# Interface Replacements in a Minibinder Against a Bacterial Peptidyl-Prolyl Cis-Trans Isomerase

The target is a bacterial peptidyl-prolyl cis-trans isomerase.

Target sequence: MKKLLLILMIGVVFMSCAKEDKVAVISTKFGNMIVEFYDDVAPMHVESFKILADEGYFNKTTFHRVIPGFVIQGGDPNSKDDDRMNDGTGGRAGKFFGIGREDDPASWNLPAEFNDKEHVKGTLSMARSSNPNSGSSQFFICHAATPQLNNQYTVFGQVIEGLEVIDQIVYVDTPRKQNPGYRGPDGDNPLEKVEMNVKLVKRSEAEKK

Starting binder sequence: QNDNFITFEEFDEQLAKLKALAEKSGDPEDIQEYEYIKKDYDIMRQYPDPKNPFTIWLVRNIRRAIIALRKKLQ

All structures and effects on binding described here are computed predictions rather than measurements.

## Round 1: D40S/A65L

For the D40S/A65L variant, predicted binding deteriorates sharply. In the starting binder, D40 on helix 2 hydrogen-bonds to target S130, which A65 on helix 3 only grazes. The variant cannot be placed reliably on the target. Either losing the carboxylate or adding bulk nearby could be responsible, and the starting sequence remains the working design.

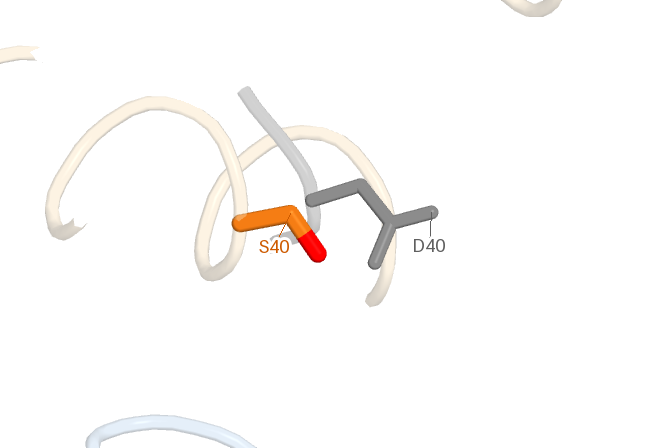
D40S, with the old side chain gray and the new one orange; target residues, blue in other close-ups, are too distant to appear. Throughout, dashed lines are the polar contacts of just the one model drawn; the text follows the consensus of the predictions, so the two can differ.

## Round 2: D40L/Y47R

In brief, the prediction for D40L/Y47R is far worse. Leucine cannot reproduce the hydrogen bond from binder D40 to target S130, while arginine puts a charge where the binder's loop residue Y47 rests against target Q148. No dependable binding arrangement emerges, and neither replacement is kept.

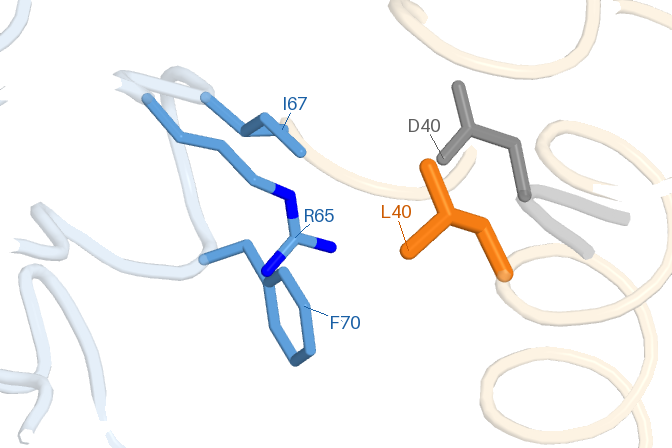
D40L, shown with target R65, I67 and F70.

## Round 3: E33D/Y36I

After E33D/Y36I, the binder is expected to bind much more loosely. On its helix 2, E33 hydrogen-bonds to target N131, and Y36 lies along the target loop from S130 to P132. A shorter acid and a missing ring could each loosen this hold, but the new complex is too uncertain to tell. Both are discarded.

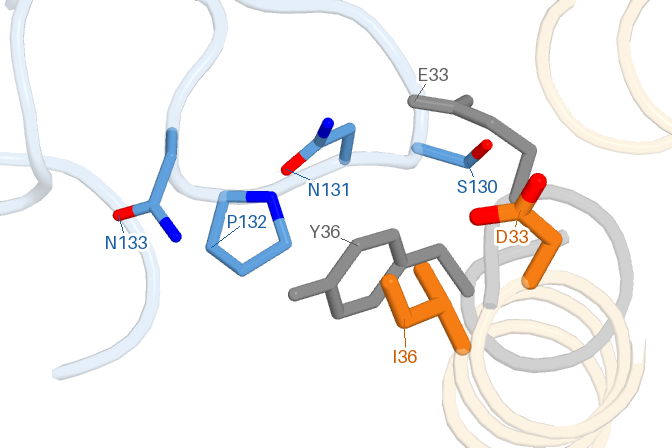
E33D/Y36I, with target S130, N131, P132 and N133.

## Round 4: P53W

For the P53W variant, modelled binding deteriorates severely. Binder P53, on helix 3, sits against target F70, and with tryptophan the binder has no well-defined placement. The compact proline ring may fit a space that cannot accept an indole, or may help shape the helix. Proline stays.

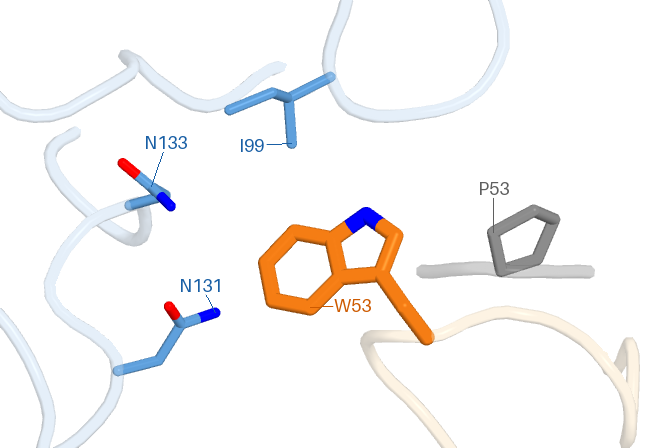
P53W, with target I99, N131 and N133.

## Round 5: D40N/W57F

In a word, the prediction for D40N/W57F is worse. Binder N40 still hydrogen-bonds to target S130, through that residue's backbone, but binder E33 loses target N131.

On helix 3, W57 contacts target R65, F70, V71, Q73 and F140 and hydrogen-bonds to Y153. F57 instead touches target R65, F70 and Y153, and its backbone hydrogen-bonds to R65. This round alone cannot assign the loss to either site, and the pair is dropped.

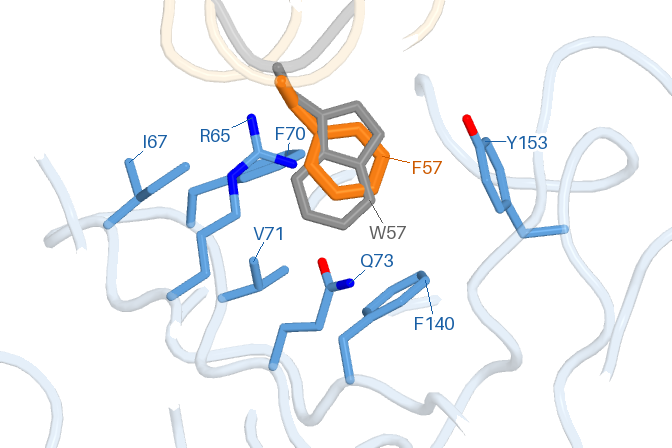
W57F, with target R65, I67, F70, V71, Q73, F140 and Y153.

## Round 6: I37Y/R60N

After I37Y/R60N, the binder is predicted to bind far more weakly. Binder I37 lies against target S130, and binder R60 against the similarly charged target R65. Any relief of repulsion is apparently outweighed, perhaps by the bulk of tyrosine or the loss of arginine's packing, though no reliable structure settles this. The working design is unchanged.

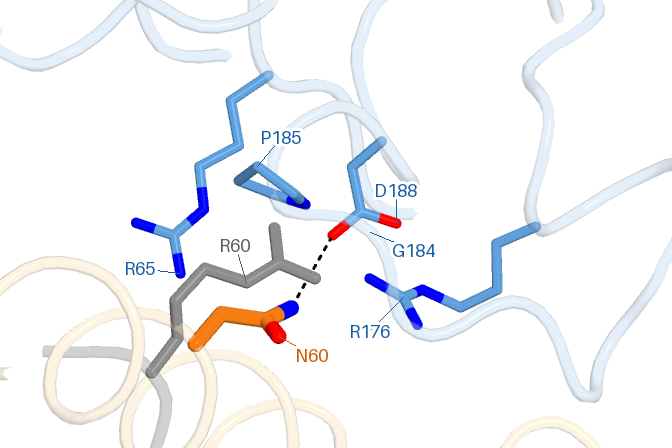
R60N, with target R65, R176, G184, P185 and D188.

## Round 7: Y36N/P53I

For the Y36N/P53I variant, computed binding falls steeply. The binder gives up both the ring covering target S130 to P132 and the proline beside target F70. With separate patches disturbed and the resulting orientation uncertain, neither replacement can be singled out, and neither is retained.

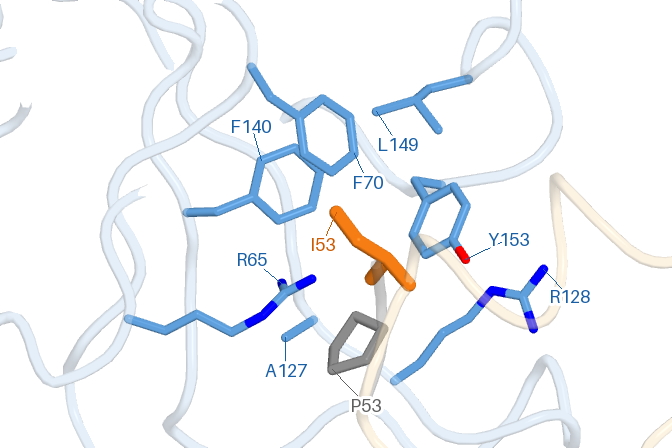
P53I, with target residues including R65, F70, F140 and Y153.

## Round 8: D40M/F54Y

Put briefly, D40M/F54Y is predicted to be much worse. Methionine removes the binder carboxylate facing target S130, while tyrosine adds a hydroxyl to the helix 3 ring that meets target F70, Q148 and L149. The new contacts cannot be established, so the cause is unresolved and the pair is set aside.

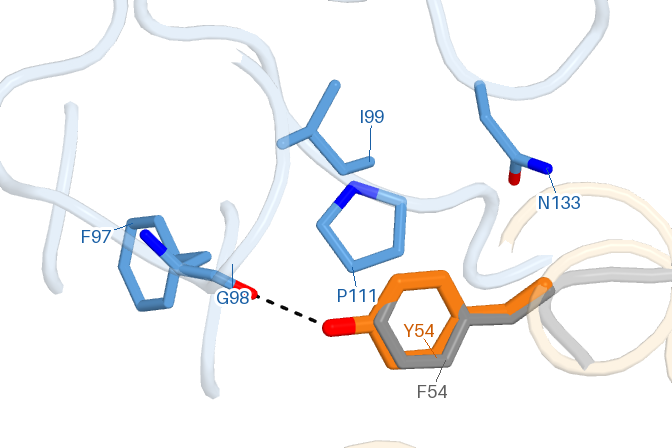
F54Y, with target F97, G98, I99, P111 and N133.

## Round 9: I62P

After I62P, the binder is expected to hold the target far less tightly. Binder I62 makes no lasting contact with the target, so contacts do not explain the result or the variant's uncertain placement. Proline lacks a backbone amide hydrogen and plausibly disrupts helix 3, which presents much of the interface. Isoleucine stays.

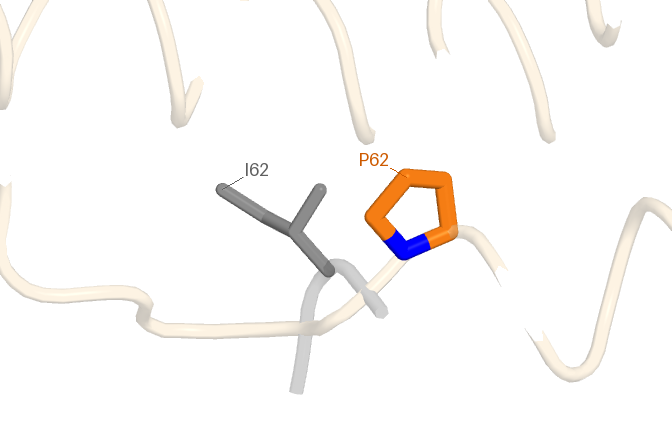
I62P, with no target residue near enough to be drawn.

## Round 10: I37N

For the I37N variant, predicted binding weakens greatly. Binder I37 rests against target S130, and asparagine leaves no convincing complex. A nonpolar side chain may be needed here for packing or to support helix 2, since asparagine is a poor helix former. The replacement is rejected.

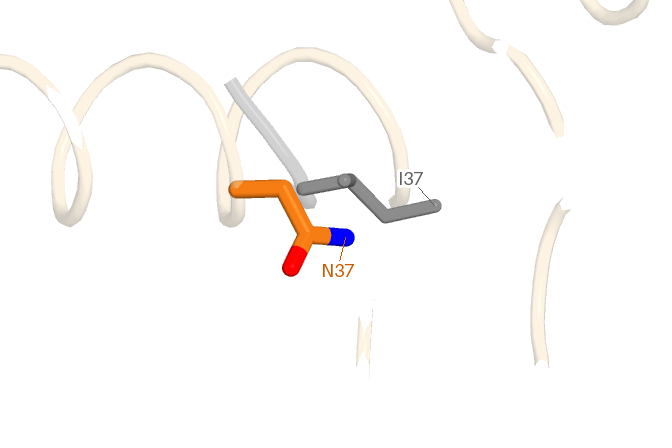
I37N, with no target residue within drawing distance.

## Round 11: N4R/N61L

The computed verdict on N4R/N61L is far worse. The binder's loop residue N4 only brushes target R176 and R183, where arginine could introduce repulsion. Leucine, meanwhile, cannot make the hydrogen bond from binder N61 to target R65. Without a trustworthy structure both explanations remain open, and the working design stands.

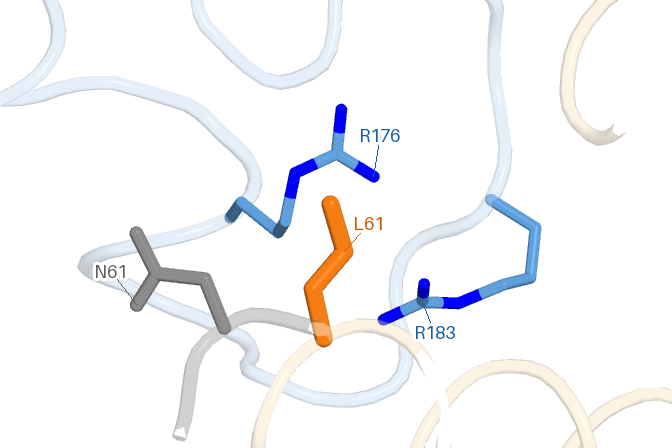
N61L, with target R176 and R183.

## Round 12: W57F

After W57F, the binder is predicted to bind much more tightly. The smaller ring gives up target Q73 and F140 and the hydrogen bond to Y153. It keeps target R65, F70 and V71 and now packs against I67 and Y153, while its backbone hydrogen-bonds to R65. Binder R60 and R64 gain hydrogen bonds to the backbone of target D87, although binder Y47 leaves target Q148.

Phenylalanine may let helix 3 settle better against this largely nonpolar patch. The result also points to D40N as the liability in round 5. W57F enters the working design.

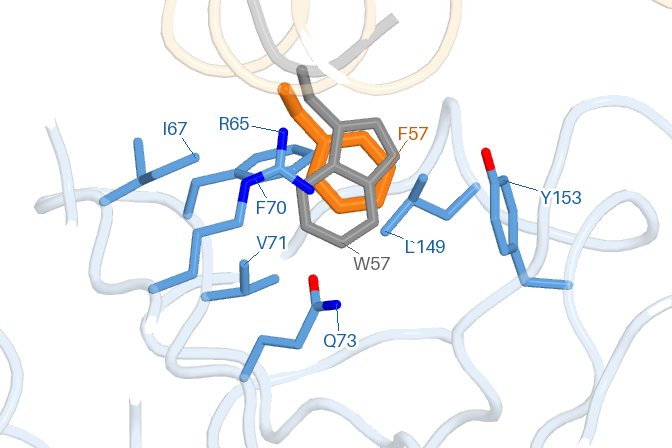
W57F, with target R65, I67, F70, V71, Q73, L149 and Y153.

## Round 13: Y36F

For the Y36F variant, predicted binding persists essentially unchanged. Phenylalanine covers target S130, N131 and P132 as tyrosine does, and binder Y47 regains target Q148. The ring therefore seems to matter more than its hydroxyl. With no clear gain, the working design keeps Y36.

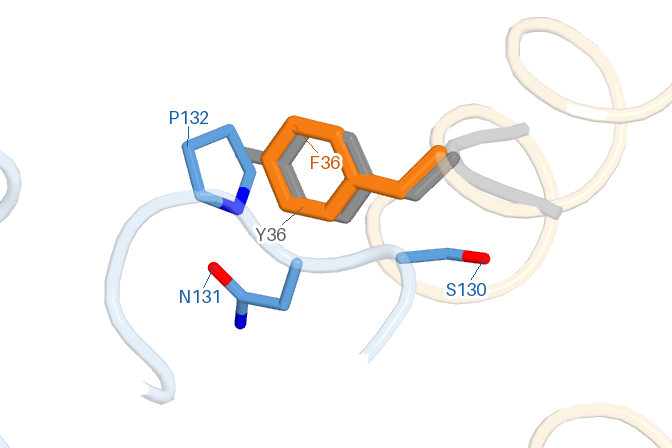
Y36F, with target S130, N131 and P132.

## Round 14: F57N

In short, F57N is modelled as far worse. Asparagine hydrogen-bonds to target R65 and touches F70, but loses the packing against I67, V71 and Y153. The binder shifts: its F5 leaves target R183 and its R60 loses target R65 and D87, while its Y47 meets target Q148. A polar contact appears to be a poor substitute for the ring's nonpolar surface, and F57 stays.

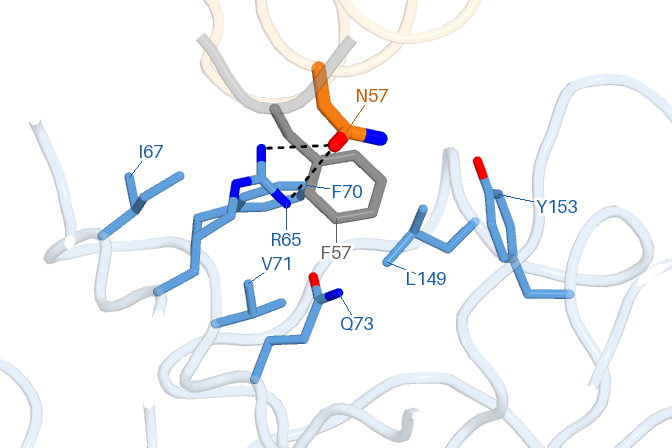
F57N, with target R65, I67, F70, V71, Q73, L149 and Y153.

## Round 15: D40I

After D40I, much looser binding is predicted. Isoleucine still touches target S130 but cannot hydrogen-bond through its side chain. On helix 3, binder R60 and R64 lose their bonds to target D87, and binder N61 its bond to target R65. New packing of binder I43 on target Q152 and binder Y47 on target Q148 does not compensate. D40 is retained, and may help position the binder as a whole.

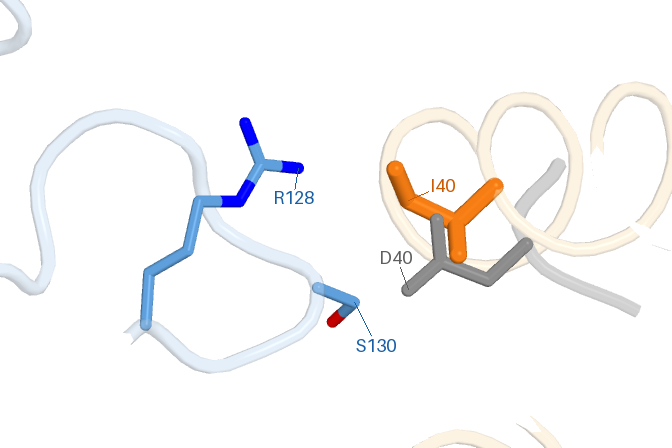
D40I, with target R128 and S130.

## Round 16: F54Y/R60Q

For the F54Y/R60Q variant, predicted binding improves. Binder Y54 keeps the contacts of F54 with target F70, Q148 and L149. Binder R60 hydrogen-bonds to the backbones of target D87 and P185 but holds a positive charge beside target R65; neutral Q60 gives up those bonds and only skims R65 and P185.

Reduced repulsion is a plausible explanation, although binder R64 now approaches target R65 and neither replacement is tested alone. Tyrosine is evidently tolerated in this background, which casts suspicion on D40M in round 8. Both replacements join the working design.

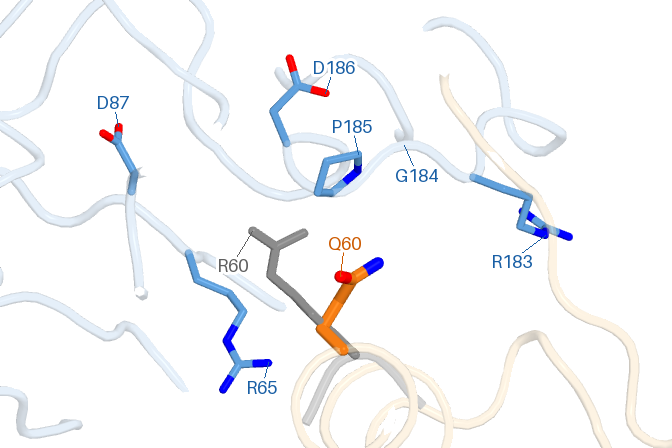
R60Q, with target R65, D87, R183, G184, P185 and D186.

## Round 17: Y36H

Summed up in a word, the prediction for Y36H is worse. Histidine still lies along target S130, N131 and P132, but binder E33 loses both its hydrogen bond and its packing with target N131. The smaller, more polar ring may support that neighbouring contact less well than tyrosine or phenylalanine. Y36 stays.

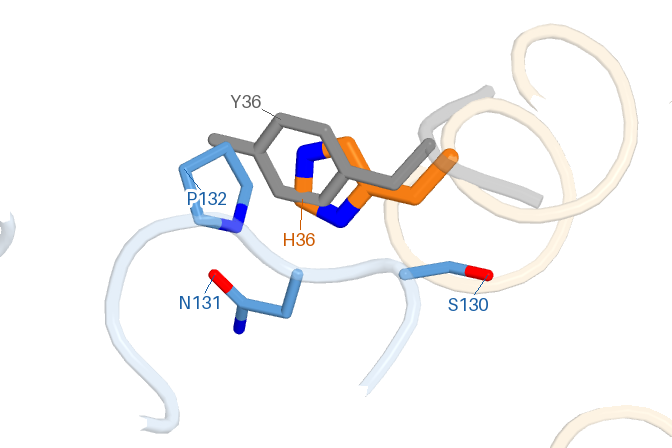
Y36H, with target S130, N131 and P132.

## Round 18: Y54G/F57L

After Y54G/F57L, the binder is expected to bind far more loosely. Glycine removes the side chain facing target F70, Q148 and L149 and may destabilise helix 3, while leucine replaces the flat ring against target I67, F70, V71 and Y153. No credible arrangement results, and the effects cannot be separated. Neither replacement is carried forward.

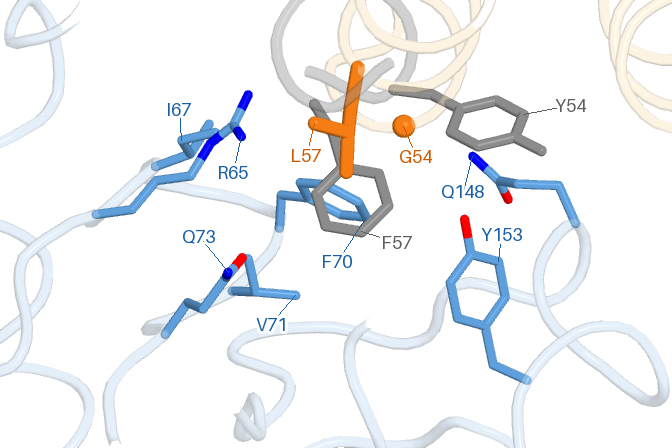
Y54G/F57L, with target R65, I67, F70, V71, Q73, Q148 and Y153.

## What the Target Asks of a Binder

The best design overall is F54Y/W57F/R60Q, reached in round 16. It is predicted to bind far better than the starting binder, and its interface is modelled with confidence.

Final binder sequence: QNDNFITFEEFDEQLAKLKALAEKSGDPEDIQEYEYIKKDYDIMRQYPDPKNPYTIFLVQNIRRAIIALRKKLQ

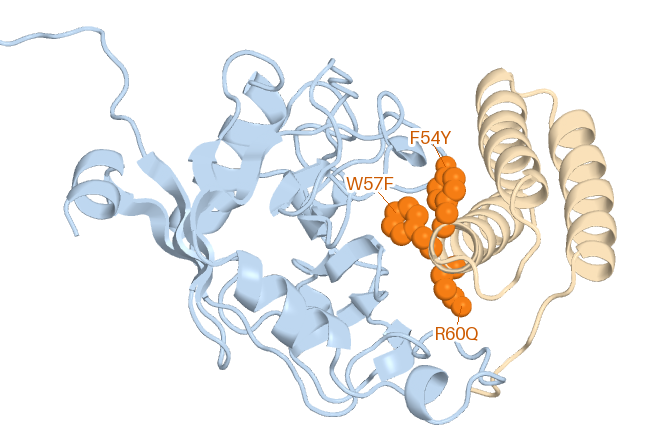
The final complex, with the target pale blue, the binder pale orange and the F54Y/W57F/R60Q side chains as orange spheres.

The predictions favor a binder that engages two patches. Around target F70, helix 3 does best with phenylalanine at position 57, which far outperforms both the larger tryptophan and the polar asparagine. Beside it sit a compact P53 and an aromatic residue at 54. Near target R65, the favored design keeps the hydrogen bond from binder N61 and has a neutral glutamine at 60, whose benefit is seen only together with Y54.

At the target's S130 to P132 loop, the predictions favor aspartate at binder position 40, tyrosine or phenylalanine at 36, isoleucine over asparagine at 37, and an E33 that reaches target N131. Every variant lacking D40 fares worse, although only D40I isolates that position. The changes to avoid, on these predictions, are a nonpolar residue at 40, a bulky one at 53, loss of the aromatic rings at the interface, and proline in the middle of helix 3.